# A minibinder against an Enterobacterales histidine phosphatase family protein

The binder covers an exposed strand of the target, the loop leading into it and the face of a neighboring helix. Hydrophobic side chains and open backbone groups lie at the center of this surface, with charged residues around the rim. All structures here are modeled, and every effect on binding is a prediction, not a measurement.

Target sequence: MDKLEKINMEIILMRHGKPSFTGAPKVSSREMVDWTTQYDLSDTGSDMPPESSRVLARKAQVVISSPLLRALSSLKTLGCEPALIDEVFREADLPLHLIPGVRLSPFYWAGIFRLMWLCGMPCKVESLGMAKMRAARAAGILVNLAREYNGPVLLMGHGIMNRLIARELMLLGWKEHCRPGKGYWNAGTYQFP

Starting binder, 63 residues: MSTIRVLNLNRPRDRRLLRRYRRQGARIFSDFEEALRKAYGLSLERVFPGNRVFVYLPRSLLR

Backbone model:
Amino acid sequence: MDKLEKINMEIILMRHGKPSFTGAPKVSSREMVDWTTQYDLSDTGSDMPPESSRVLARKAQVVISSPLLRALSSLKTLGCEPALIDEVFREADLPLHLIPGVRLSPFYWAGIFRLMWLCGMPCKVESLGMAKMRAARAAGILVNLAREYNGPVLLMGHGIMNRLIARELMLLGWKEHCRPGKGYWNAGTYQFP
Amino acid sequence: MSTIRVLNLNRPRDRRLLRRYRRQGARIFSDFEEALRKAYGLSLERVFPGNRVFVYLPRSLLR
């Protein structure tokens, strides 16, 4: 009776596990095109979730996924069956820029390009503003699923997009119960009072 | 943008959804890897329990 009369909804935004692709330790900005392509084609190999992530996955009434291989393979590792896979949950695009004369770690390049993207530098890919609009659509889908399944909804997604979705959920009145960490497998939890 | 919905045909709700998606002209797969390949060009080996179907929903069918 209580779960039928009580809007006791929870959304869990989990980041995928560590992709197995490693590549060269330092690359040029031009080489980042191939590096990001190989990263995006990578599953999570043998990377295992911590117990805290397994606990959250077990409580989910319905599981949702980004279509990216690293998200889908993370659910495979957890033994979770996705009910819905949708491109709306994919990671925020990362614009690549040519900055000659320097070789850096790919993650350092990604940080630089993400910072440029956050500062609104012109690019040919999805802008921050467009990503916020997509995050609003994603949040709406998750809210509808939380109502439909009357139980916790888990999204296996990505670091930047999950953060944008969390912001949209909080604008809709959801409260952050557990703040996500920065690492792979970490999750934030959001509840509607 | 493309969506895959995984339906469990042991559930009456999912059987009703399947009938609705068929009327809408959605493409139905019995093999998850085929659905992934169609929707996203991806391959992932994954075994699901029996009585699952995978509904491919292109953006035009999500209105």

Each variant is compared with the parent sequence, meaning the best design so far.

## The central patch and the strand pairing

The first variant is Tyr40→Trp/Leu44→Gly. Tyr40, in the binder's second helix, packs against target Pro67, Ile85 and Glu87 and hydrogen-bonds to the Ile85 backbone. Leu44, in the following loop, rests on target Leu69, Leu72 and Ser73. With these swaps, binding would probably be severely compromised. Trp40 keeps the packing, adds Asp86 and moves its hydrogen bond to Glu87, but Gly44 makes no lasting contact, and binder Ile4 loses its packing on Ile85. Uncovering the target's leucines is a likely cost, though the bulky tryptophan may contribute.

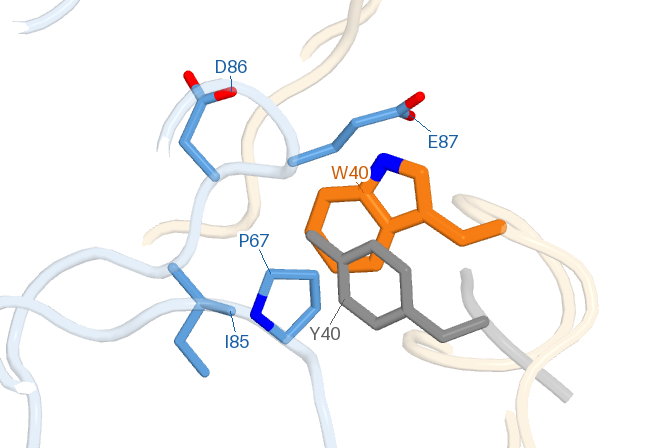
Tyr40→Trp beside target Pro67, Ile85, Asp86 and Glu87, with the old side chain gray, the new one orange and target residues blue. These views use one predicted model apiece and draw its polar contacts as dashes; the discussion ignores those that don't recur across predictions.

Next comes Ile4→Pro/Leu42→Asp. Ile4, in the binder's first strand, pairs backbone to backbone with target Ile85 and packs against it, while loop residue Leu42 only grazes target Pro67 and Leu69. Predicted binding deteriorates sharply. The model cannot place this variant reliably. Proline lacks the amide hydrogen used in strand pairing, and aspartate brings charge near a hydrophobic patch, so either could be responsible.

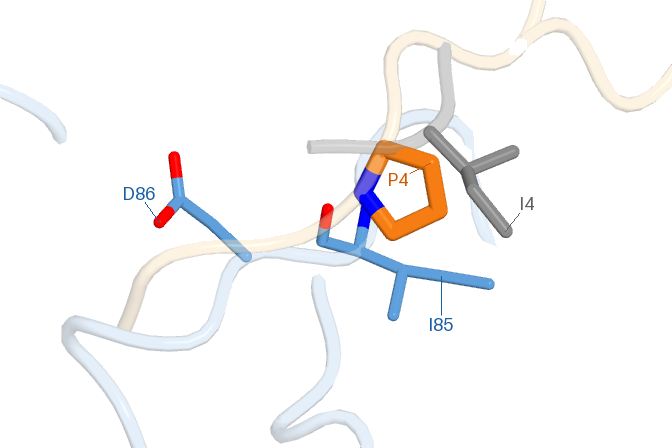
Ile4→Pro, laid onto the parent's pose, beside target Ile85 and Asp86.

## The target helix and its adjoining loop

In Asp14→His/Arg46→Met, Asp14 of the binder's first helix has no stable target contact. Loop residue Arg46 lies against target Lys76 and hydrogen-bonds to the Cys80 backbone. The variant looks like a better binder in the model and becomes the parent sequence. Met46 gives up the hydrogen bond and packs on Leu75, Lys76 and Pro82, while His14 just brushes target Tyr149. Methionine plausibly suits these nonpolar surfaces and avoids placing a positive charge beside Lys76, but neither swap is tested alone.

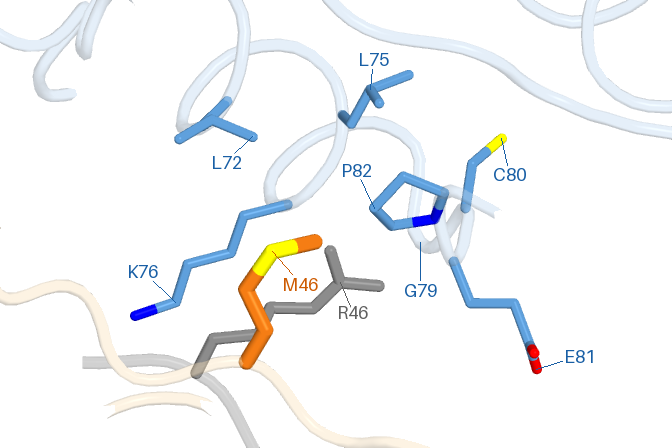
Arg46→Met among target Leu75, Lys76, Cys80 and Pro82.

Phe32→Tyr/Leu36→Glu alters the binder's second helix, where Phe32 touches target Ile85 and Leu36 touches target Leu72. If both swaps were made, binding would probably be much weaker. No dependable pose emerges. A likely reason is that polar groups, especially the charged glutamate, are costly to bury against hydrophobic side chains.

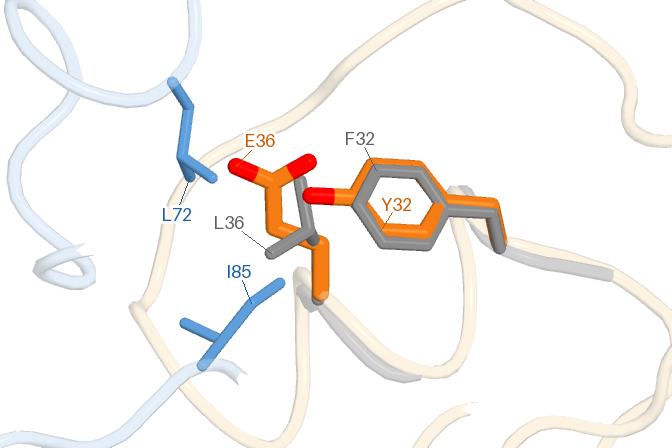
Phe32→Tyr/Leu36→Glu, laid onto the parent's pose, near target Leu72 and Ile85.

Leu44→Phe changes the binder residue that now covers target Leu69, Leu72 and Lys76. Computed binding remains comparable. Phe44 covers the same residues plus Ser73, while binder Ser2, Ile4 and Tyr40 lose some contact with the target's strand region. The site seems to accept a larger hydrophobic group without rewarding it.

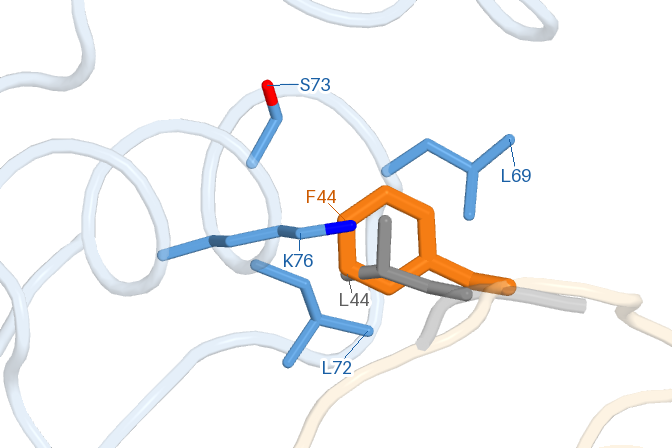
Leu44→Phe against target Leu69, Leu72, Ser73 and Lys76.

## Along the target strand

Tyr40→Phe removes the hydroxyl that bonds to the target's Ile85 backbone. This variant is predicted to bind neither better nor worse than the parent sequence. Phe40 still packs on Pro67, Ile85 and Glu87, which suggests that the ring matters more than the hydrogen bond.

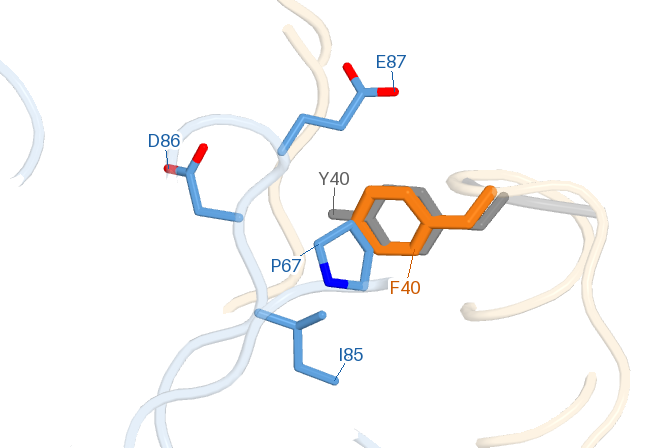
Tyr40→Phe beside target Pro67, Ile85 and Glu87.

Thr3→Ala shortens a residue in the binder's first strand that touches target Leu84 and Asp86 and hydrogen-bonds to the latter. With this swap, binding would probably improve, and it is carried into the parent sequence. Ala3 keeps only the packing on Asp86. The contacts do not explain the gain, though an exposed hydrogen bond may be worth little when water can take its place.

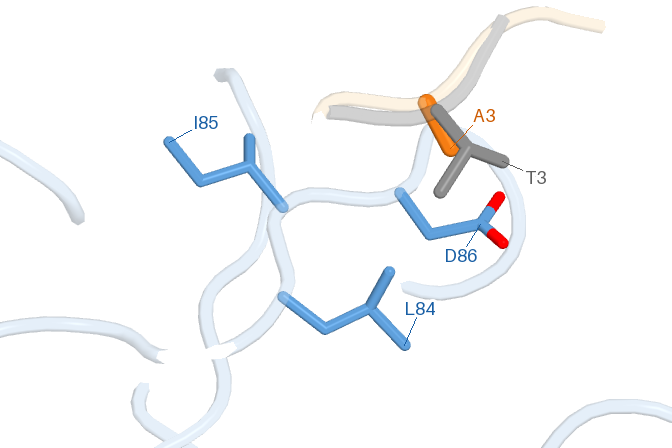
Thr3→Ala beside target Leu84, Ile85 and Asp86.

Further along that strand, Val6→Ile enlarges a residue that packs on target Ala83 and pairs with its backbone. Modeled binding stays much the same. Ile6 preserves the pairing and also reaches Pro82 and Ile85, while binder Pro49 loses touch with target Glu81. Either branched hydrophobic residue appears adequate.

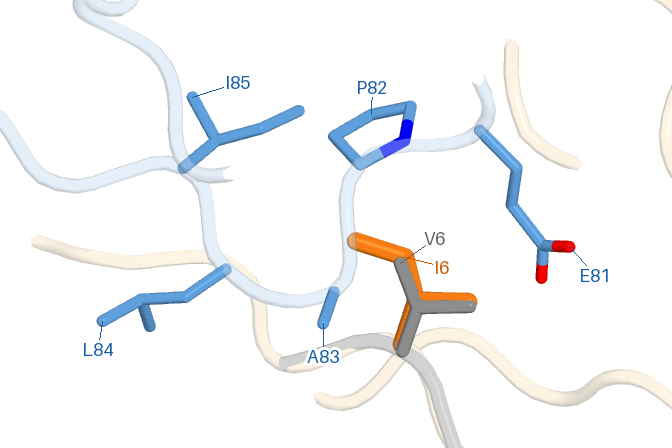
Val6→Ile beside target Pro82, Ala83 and Ile85.

Tyr40→Phe/Arg59→Thr combines removal of the hydroxyl near target Ile85 with a swap in the binder's tail, where Arg59 has no persistent target contact. In the model, the variant looks level with the parent sequence. Phe40 packs as the tyrosine does and Thr59 stays off the target, again suggesting that the hydroxyl is dispensable.

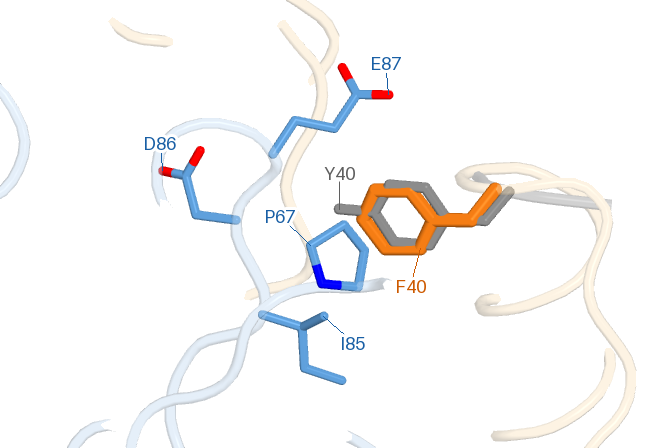
Tyr40→Phe with target Pro67, Ile85, Asp86 and Glu87.

## Both sides of the strand pairing

Phe48→Glu replaces a binder loop residue whose ring lies on target Glu81 and Pro82. If this swap were made, binding would probably be compromised. Glu48 makes a backbone hydrogen bond with Glu81, but the ring's packing is gone. Binder Met46 and Val47 gain contacts as Leu44 and Pro49 lose some. Uncovering Pro82 and placing like charges together are the likely costs.

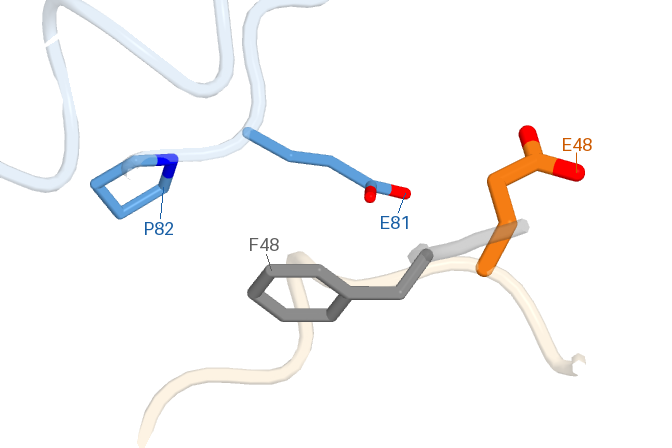
Phe48→Glu beside target Glu81 and Pro82.

Leu36→Tyr puts a ring at the binder helix position that touches target Leu72. Predicted binding is little changed. Tyr36 packs on Leu69 and Leu72 and hydrogen-bonds to the Pro67 backbone, while binder Leu44 loses Leu69 and Lys76. The tyrosine seems to redistribute coverage of the patch more than extend it.

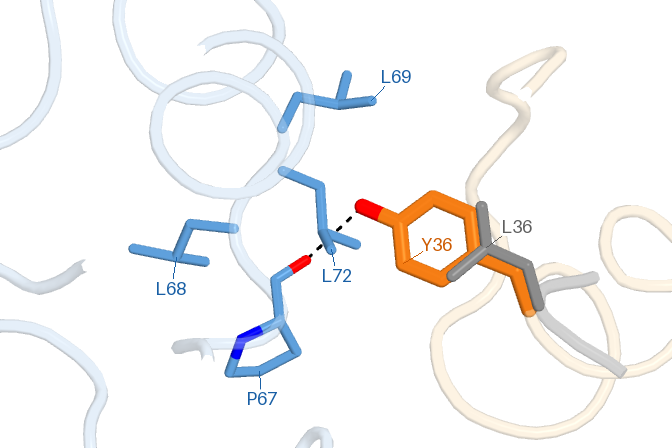
Leu36→Tyr near target Pro67, Leu69 and Leu72.

Val6→Ile/Asn10→Arg changes the binder's partner for target Ala83 along with a loop asparagine that makes no lasting target contact. The variant looks neither stronger nor weaker in predicted binding. Ile6 again adds Pro82 and Ile85, and Arg10 finds no partner, so extra reach here appears to bring little.

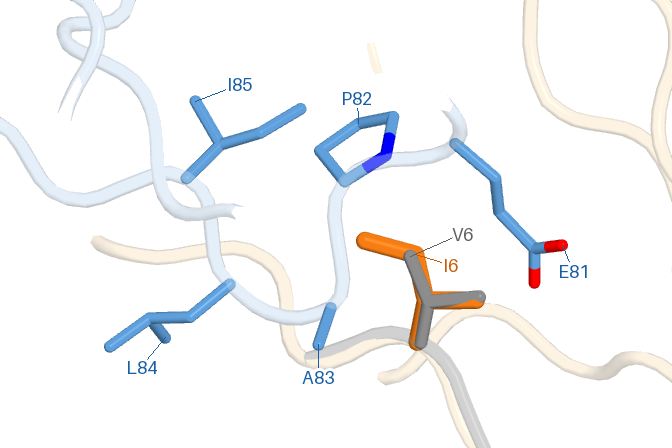
Val6→Ile along target Pro82, Ala83, Leu84 and Ile85.

## The chain ends and the rim

Arg63→Gln alters the binder's last residue, which has no stable contact with the target. Binding would probably be unaffected by this swap. Gln63 is also free of the target, so the charge here seems unimportant.

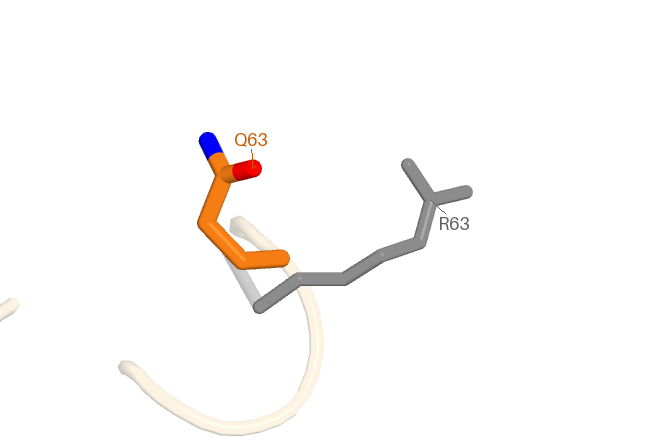
Arg63→Gln, with no target residue close enough to draw.

At the other end, Ser2→Thr changes a binder residue that hydrogen-bonds through its backbone to target Glu87. Computed binding remains comparable. Thr2 retains this bonding, presumably because it does not depend on the side chain.

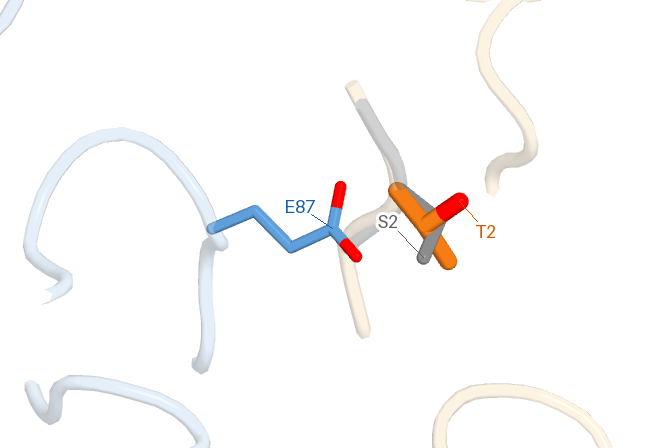
Ser2→Thr beside target Glu87.

In Ala3→Gln/Arg52→Tyr, binder Ala3 touches target Asp86, and Arg52, in the binder's second strand, forms a salt bridge with target Glu81. The modeled variant looks like a worse binder than the parent sequence. Gln3 touches Leu84 and Asp86 and hydrogen-bonds to Asp86, much as threonine does, while Tyr52 makes no lasting contact. The lost salt bridge, the return to a larger polar residue at position 3, or both could account for the decline.

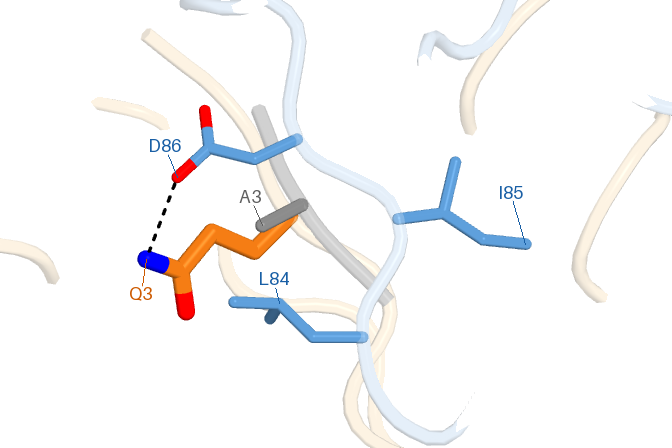
Ala3→Gln beside target Leu84, Ile85 and Asp86.

Glu45→Asp shortens a binder loop residue whose backbone hydrogen-bonds to target Lys76. With this swap, binding would probably be unchanged. Asp45 keeps both the bond and the negative charge, which likely makes the two interchangeable.

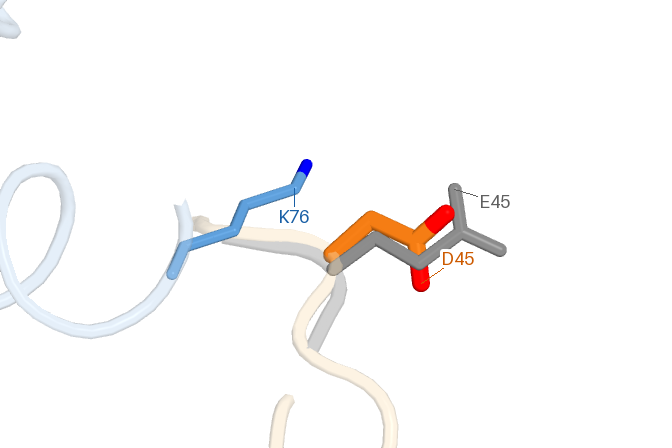
Glu45→Asp beside target Lys76.

## The whole interface

The best design carries Thr3→Ala/Asp14→His/Arg46→Met. It is predicted to bind better than the starting design, and its interface is modeled with confidence.

Final binder: MSAIRVLNLNRPRHRRLLRRYRRQGARIFSDFEEALRKAYGLSLEMVFPGNRVFVYLPRSLLR

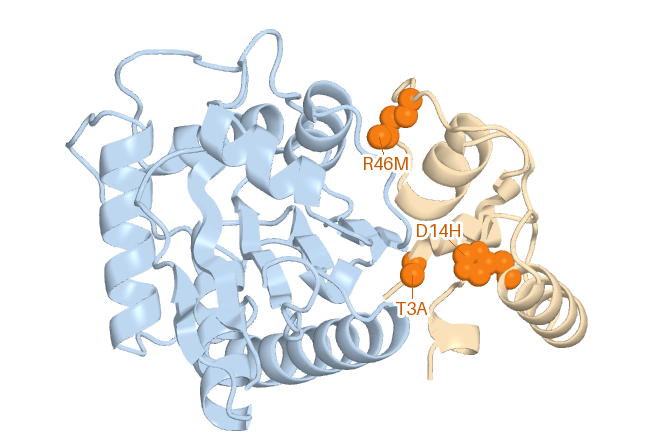
The final complex, with the target pale blue, the binder pale orange and side chains that differ from the start as orange spheres.

The predictions favor a binder whose residues 2, 4 and 6 pair with the backbone of target Glu87, Ile85 and Ala83, with branched hydrophobic side chains at 4 and 6. At position 3, alanine is preferred to threonine.

Beside the strand, they favor hydrophobic cover for target Pro67, Leu69, Leu72 and Ile85: Phe at binder position 32, Leu or Tyr at 36, Tyr or Phe at 40, and Leu or Phe at 44. Met46 and Phe48 extend this cover to target Leu75, Lys76 and Pro82. At the rim, the best design keeps salt bridges from binder Arg52 to target Glu81 and from binder Arg13 to target Glu148, though neither is tested in isolation.

The clearest swap to avoid is glutamate at binder position 48. Proline in the pairing strand, acidic residues at 36 or 42, glycine at 44 and loss of Arg52 are also suspect, although each appears only alongside another swap. Added contacts alone do not reliably improve predicted binding.